The nanobody in this example covers a surface made of helices and a neighbouring stretch of loop near the C-terminus of its target, a phage tail assembly protein from Selenomonadaceae. All structures and binding effects here are model predictions, and experiments might disagree.

Target sequence: MKKETVFETADGKKLHLSLNIRDMMAIERDIDCSLFAVMTDVGMGYMRSMTVKFTASVLRHAMPKGTTEEDAEKLIEEHCHAGGTLDGLNTVVLNTLFATGMFTPGKVEEAAEEK

Starting nanobody sequence: QVQLQESGGGLVQAGGSLRLSCAASGNISSFLFVGWYRQAPGKEREFVAGIFNEYTIYADSVKGRFTISRDNAKNTVYLQMNSLKPEDTAVYYCAARYSLSGPQYWGQGTQVTVSS

This is the structural model for those sequences.
């Protein structure tokens, strides 16, 4: 089942972001890098894989069919011009990747009260 | 300025279990990432397990044996370590960060020693 995240743009528009396997393959082609390698680096605290090209590629492929690379680039520019940061966008991007279920066994469980 | 304090380390025989705790001075529900790293003598610190937002991440070497969890009310993150092996021997550090570009805060570490 496909999971989505919601991102609200500066002008109040709600974008529904989701990725399937073909989308992830397209991202890997765009960035010439394994998404497993990217997500491993992120888990280790390394940010070098979080290029603007990476951000744009994930956004493009997570948005509805017909979204262009230029559409994703414009979204990034508008977000930043409205006072947003790449840090915030990349948090959304990473959440969208995690929501696929391909990089995590699942959501964190609340610890049970045990003695 | 976040303070993290690990506890629960100790000496355990191979095949045994330990549960590490990381108590935070800040609100743990505000962390973008919180997790565990370990460092064995003569080796680089390595990632063990973490919570990115609400998603868990595990190093391959601990998948299926270790479980990370949190208790927001107690402001504490846990690492349940089962089926321990001598190669799990290390100082275990809790770490957390609020943002991707911000600083990572570290605890002082707790020693885990697994004997054969």
């Amino acid at each position: 089942m496909k999971k989505e995240t919601v991102f609200e743009t500066a002008d109040g528009k709600k974008l529904h972001l989701s990725l399937n396997i073909r989308d992830m393959m397209a991202i890997e082609r765009d960035i010439d890098c394994s998404l497993f390698a990217v997500m491993t680096d992120v888990g280790m605290g390394y940010m070098r894989s979080m290029t603007v090209k990476f951000t744009a590629s994930v956004l493009r492929h997570a948005m509805p069919k017909g979204t262009t690379e230029e559409d994703a680039e414009k979204l990034i520019e508008e977000h930043c011009h409205a006072g947003g940061t790449l840090d915030g966008l990349n948090t959304v991007v990473l959440n969208t990747l995690f929501a696929t279920g391909m990089f995590t066994p699942g959501k964190v469980e609340e610890a049970a009260e045990e003695k | 300025q976040v303070q993290l304090q690990e506890s629960g380390g100790g000496l355990v025989q191979a095949g045994g279990s330990l549960r590490l705790s990381c108590a935070a001075s800040g609100n743990i529900s505000s962390f973008l990432f919180v997790g565990w790293y370990r460092q064995a003598p003569g080796k680089e610190r390595e990632f063990v397990a973490g919570i990115f937002n609400e998603y868990t991440i595990y190093a391959d070497s601990v998948k299926g044996r270790f479980t990370i969890s949190r208790d927001n009310a107690k402001n504490t993150v846990y690492l349940q370590m089962n089926s321990l092996k001598p190669e799990d021997t290390a100082v275990y550090y809790c770490a957390a960060r609020y943002s991707l570009s911000g600083p990572q805060y570290w605890g002082q570490g707790t020693q885990v020693t697994v004997s054969s």

Residues are numbered sequentially along each chain, without an antibody numbering scheme. Each step makes one mutation in the binder's working design, the best version so far, and is judged against it.

## Step 1: Y55→R

Binder Y55, in CDR2, lies against target F98, A99, T104 and K107. Y55→R is predicted to render the binder less potent. No reliable binding pose emerges, perhaps because arginine gives up the ring and brings a positive charge near target K107. Tyrosine stays.

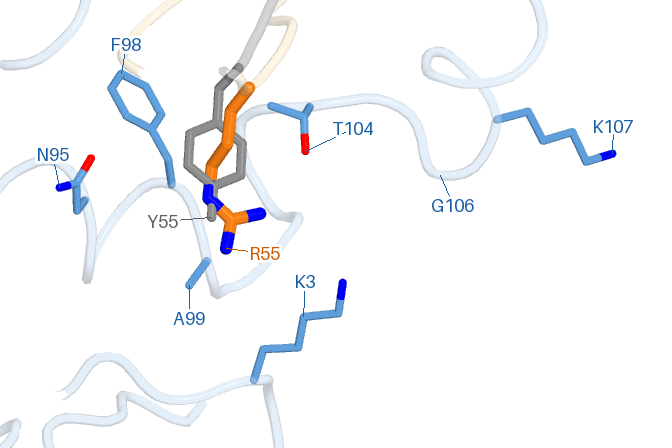
Y55→R near target F98, A99, T104 and K107, with the old side chain gray, the new one orange and target residues blue. These views use one predicted model apiece and draw its polar contacts as dashes; the text follows the consensus of the predictions, so the two can differ.

## Step 2: N53→Q

Binder N53, also in CDR2, hydrogen-bonds to target N95. The computed verdict on N53→Q is essentially unchanged binding. Glutamine makes the same bond, so the site seems to accommodate a longer amide without rewarding it. Asparagine is retained.

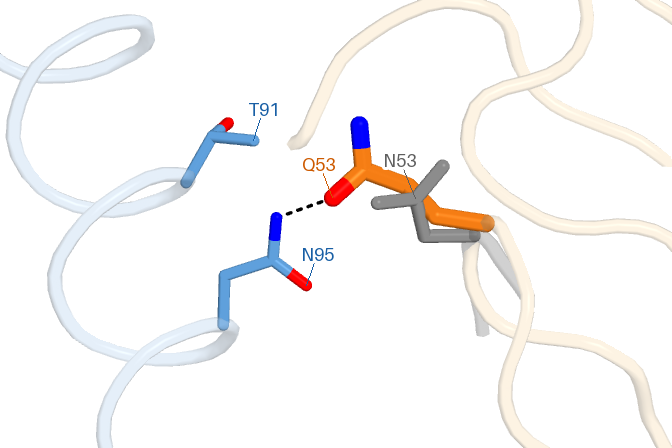
N53→Q beside target T91 and N95.

## Step 3: Y55→D

Aspartate replaces the binder tyrosine that contacts target F98, A99, T104 and K107. For Y55→D, we'd expect weaker binding than the working design's. The model cannot place this variant with confidence. Since both charges fare poorly, the missing ring is the likelier cause, and Y55 remains.

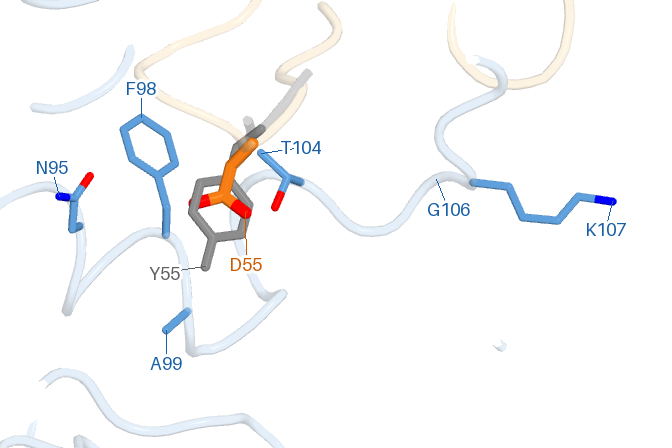
Y55→D near target F98, A99, T104 and K107.

## Step 4: N53→E

Glutamate replaces binder N53, the hydrogen-bond partner of target N95. The N53→E variant is predicted to bind more strongly than the working design. Glutamate rests against target N95 with no hydrogen bond evident here. The similarly sized glutamine brought no gain, so charge may matter, although the contacts do not show how. E53 joins the working design.

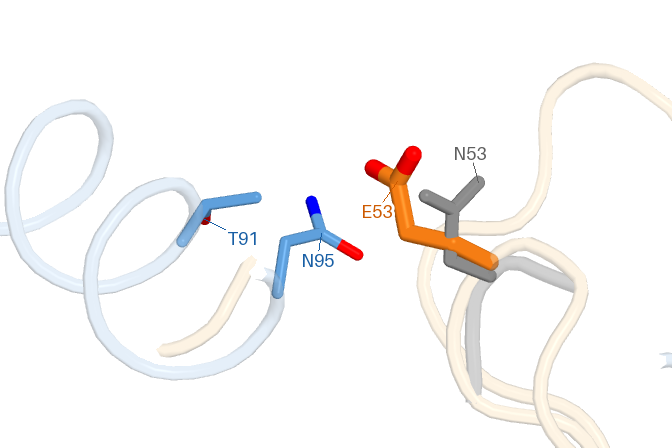
N53→E beside target T91 and N95.

## Step 5: F52→E

Binder F52, in CDR2, packs against target L94 and F98. Introduce F52→E and the prediction is a steep decline in binding. The complex becomes uncertain, plausibly because burying a carboxylate against these nonpolar side chains is costly. Phenylalanine stays.

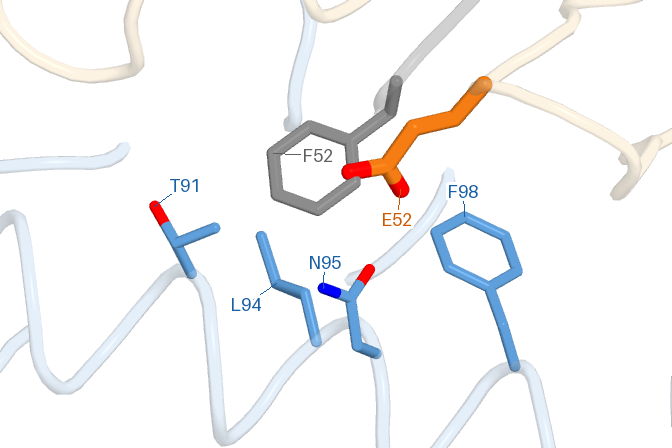
F52→E facing target T91, L94, N95 and F98.

## Step 6: L100→A

Binder L100, in CDR3, touches target M47, M50, N90 and L94, while its backbone hydrogen-bonds to target D87. In the model, L100→A renders the binder far less potent. No dependable pose is found. Alanine probably gives up leucine's packing and offers nothing in exchange, and it is discarded.

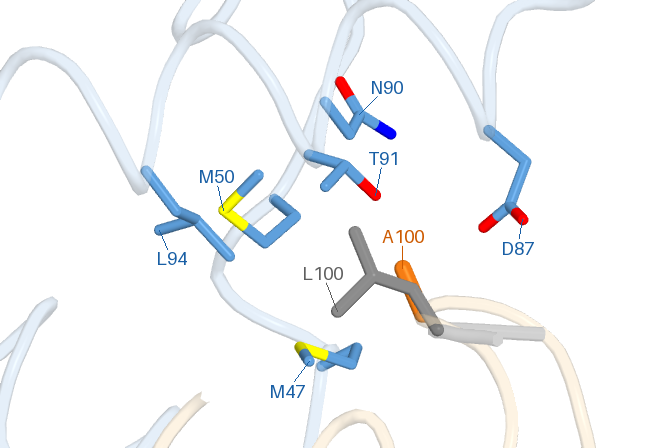
L100→A among target M47, M50, D87, N90 and L94.

## Step 7: S101→I

Binder S101, in CDR3, hydrogen-bonds through its backbone to target D87. The predicted verdict on S101→I is reduced binding. Isoleucine leans on target D87 and the bond disappears, suggesting that a bulky nonpolar group is a poor neighbour for this carboxylate. Serine is kept.

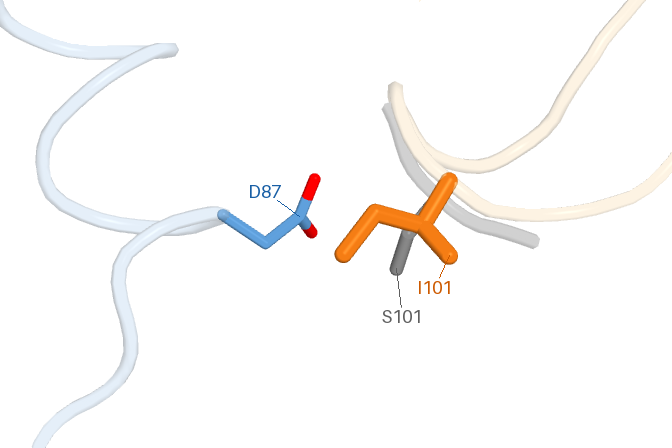
S101→I beside target D87.

## Step 8: S101→G

Glycine removes the side chain of binder S101, whose backbone bonds to target D87. For S101→G, we'd expect binding to be weaker than the working design's. The backbone bond survives, so the contacts do not explain the loss. Glycine may loosen the loop or forgo a useful hydroxyl. S101 remains.

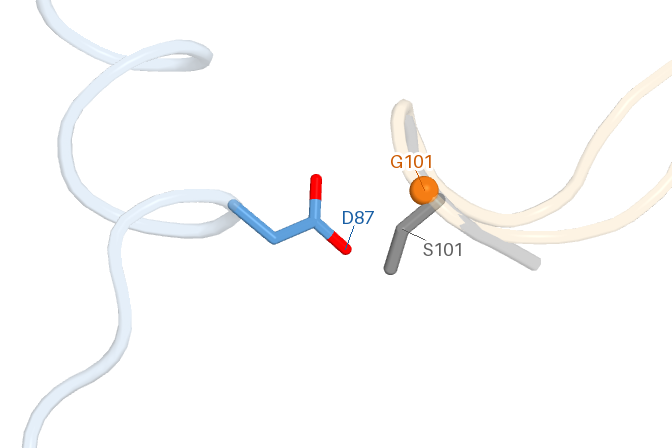
S101→G beside target D87.

## Step 9: L100→N

Asparagine, similar in size but polar, replaces the binder leucine that meets target M47, M50, N90 and L94 and bonds through its backbone to D87. The L100→N variant is predicted to show stronger binding than the working design.

Asparagine keeps the M47 contact and the backbone bond, and adds hydrogen bonds to target T91 and to the side chain and backbone of D87. These probably outweigh the lost packing, a compensation that alanine cannot offer. Elsewhere, binder F33 and F52 gain contact with target G43 and V42 respectively, binder T56 adds a hydrogen bond to target T104, and binder Y37 loses its packing against target M44. N100 is carried forward.

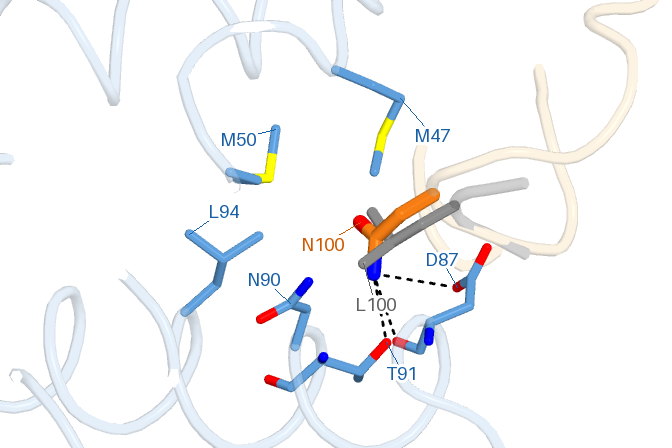
L100→N among target M47, D87, N90, T91 and L94.

## Step 10: Y55→D

With N100 in place, binder Y55 still contacts target F98, A99, T104 and K107. Introduce Y55→D here and the model gives a large decline in binding. Again there is no trustworthy pose, so the gains elsewhere apparently cannot make up for the ring. Tyrosine stays.

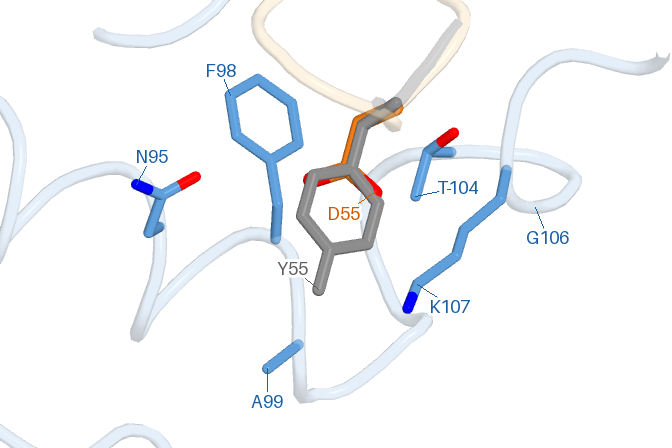
Y55→D laid onto the earlier design's pose, near target F98, A99, T104 and K107.

## Step 11: Y98→R

Binder Y98, in CDR3, has no persistent contact with the target. Y98→R is predicted to render the binder neither more nor less potent. Arginine finds no lasting partner either, which probably explains the indifference. The working design keeps tyrosine.

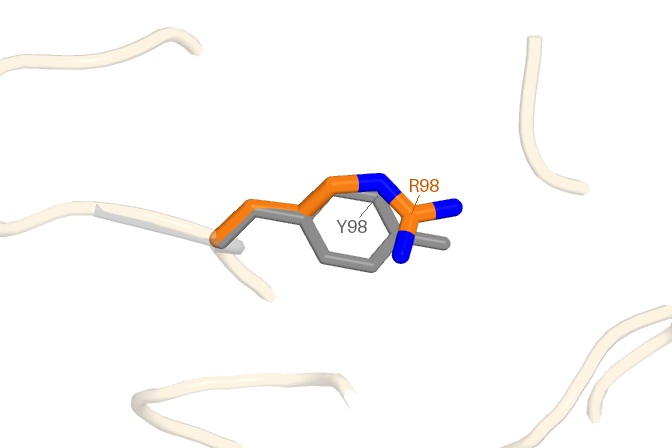
Y98→R, with no target residue close enough to be drawn.

## Step 12: F33→V

Binder F33, in CDR1, rests on target G43. The modelled verdict on F33→V is greatly reduced binding. Valine only grazes target V42. Binder L32, F52 and Y55 lose contact with target T91, V42 and K107 respectively, while binder Y37 and R97 pick up target M44 and G45. The scattered changes suggest that the large ring helps seat the whole binder, and it is retained.

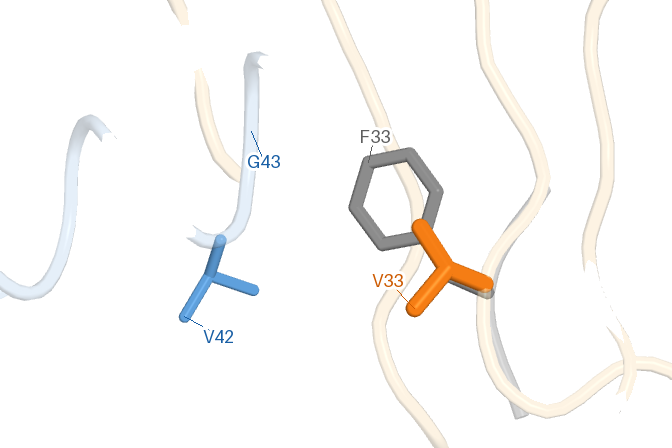
F33→V beside target V42 and G43.

## Step 13: T56→N

Binder T56, in CDR2, hydrogen-bonds to target T104 and G106 through both backbone and side chain, and packs against target V108. For T56→N, we'd expect much weaker binding than the working design's. The predicted pose is unreliable. Asparagine is polar too, but probably cannot reproduce the geometry of threonine's hydroxyl and methyl groups. T56 stays.

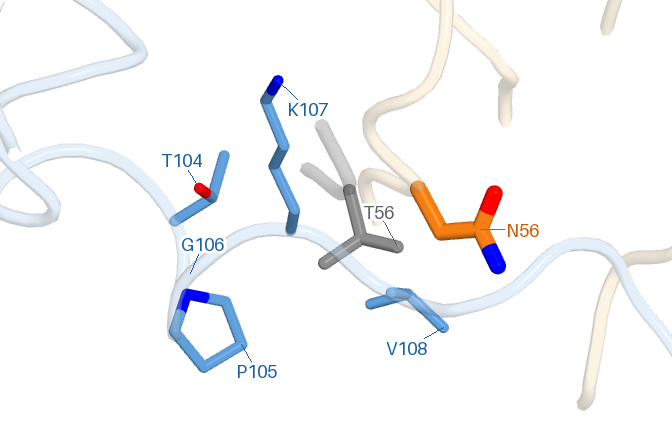
T56→N along the target loop from T104 to V108.

## Step 14: F52→V

Binder F52 now touches target V42, T91, L94 and F98. The F52→V variant is expected to bind far more weakly than the working design. It yields no convincing pose. Valine is nonpolar but likely too small to span this patch, and it is not adopted.

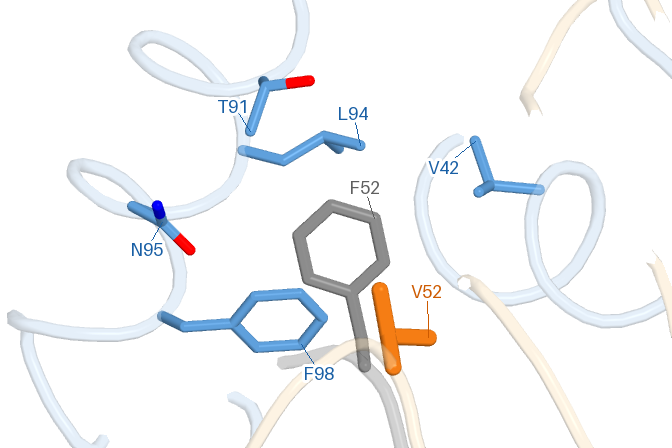
F52→V facing target V42, T91, L94 and F98.

## Step 15: F52→K

Lysine takes the place of the same binder ring, which lies against target V42, T91, L94 and F98. Introduce F52→K and the expected result is a sharp drop in binding. The binder's placement is again uncertain. Together with glutamate and valine, this suggests that the site needs both bulk and nonpolar character. F52 remains.

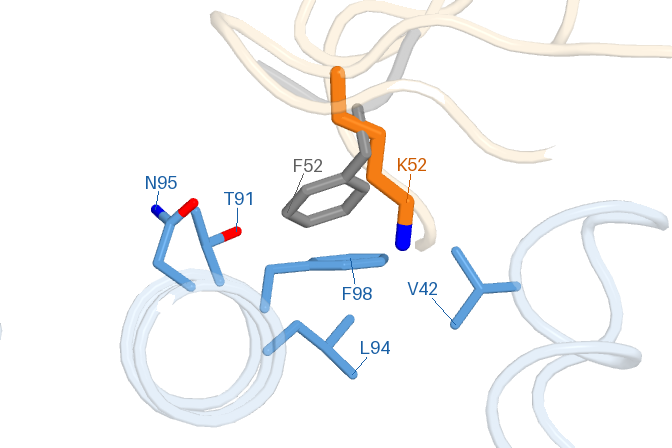
F52→K laid onto the earlier design's pose, near target V42, T91, L94 and F98.

## Step 16: I57→L

Binder I57, in CDR2, packs against target F98. I57→L is predicted to render the binder far more potent. Leucine keeps that contact and also reaches target V42, while binder F33 and F52 lose their respective contacts with target G43 and V42. Leucine branches farther from the backbone than isoleucine, which may give a better fit between the two nonpolar target residues. L57 enters the working design.

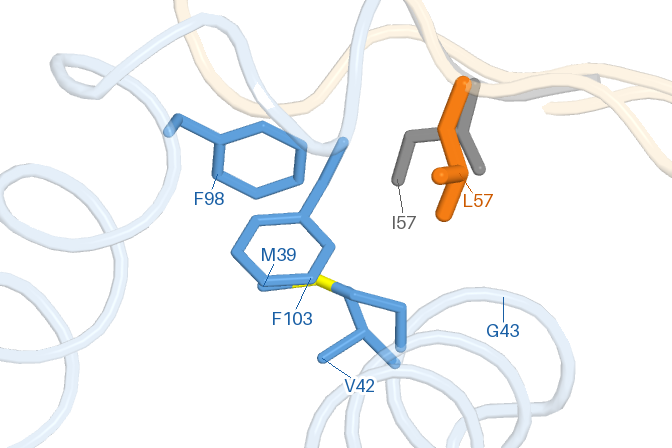
I57→L among target M39, V42, G43, F98 and F103.

## Step 17: E53→L

In the current working design, binder E53 hydrogen-bonds to target N95. The computed verdict on E53→L is reduced binding. Leucine touches target N95 but cannot form that side-chain bond, and binder F33 and S101 lose contact with target V42 and M47 respectively. A polar group appears better suited here, so glutamate stays.

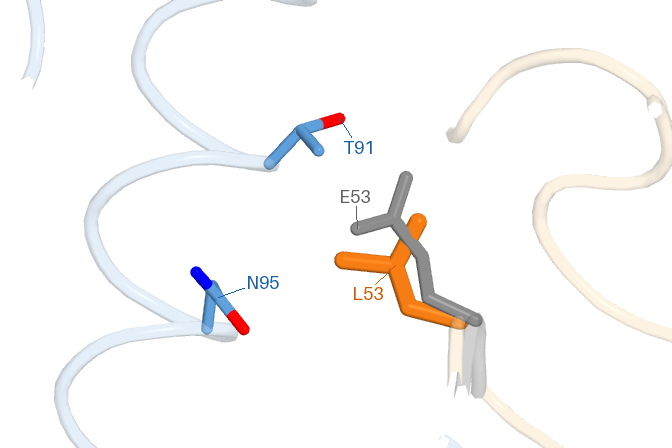
E53→L beside target T91 and N95.

## The resulting design

The best design carries N53→E, L100→N and I57→L. It has a confidently modelled interface and is predicted to bind far better than the starting nanobody.

Final nanobody sequence: QVQLQESGGGLVQAGGSLRLSCAASGNISSFLFVGWYRQAPGKEREFVAGIFEEYTLYADSVKGRFTISRDNAKNTVYLQMNSLKPEDTAVYYCAARYSNSGPQYWGQGTQVTVSS

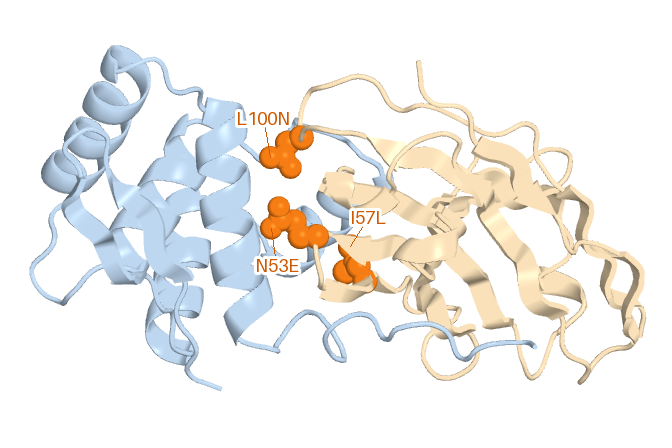
The whole final complex, with the target pale blue, the binder pale orange and the side chains that differ from the start as orange spheres.

Against this target, the predictions favor a nonpolar core supplied largely by CDR2. Binder F52 and Y55 lay aromatic rings on the helix bearing target L94, F98 and A99, and binder L57 reaches between target F98 and V42. Binder F33 supplies another large ring near target V42.

Around that core, they favor well-fitted polar side chains on the binder: threonine at 56 against the target loop from T104 to V108, glutamate at 53 beside target N95, asparagine at 100 for target D87 and T91, and serine at 101 beside target D87.

In the binder, the predictions argue against charge at 52 or 55, valine at 33 or 52, asparagine at 56, leucine at 53, alanine at 100, and isoleucine or glycine at 101. Binder position 98, which makes no lasting contact, tolerates arginine but gains nothing from it.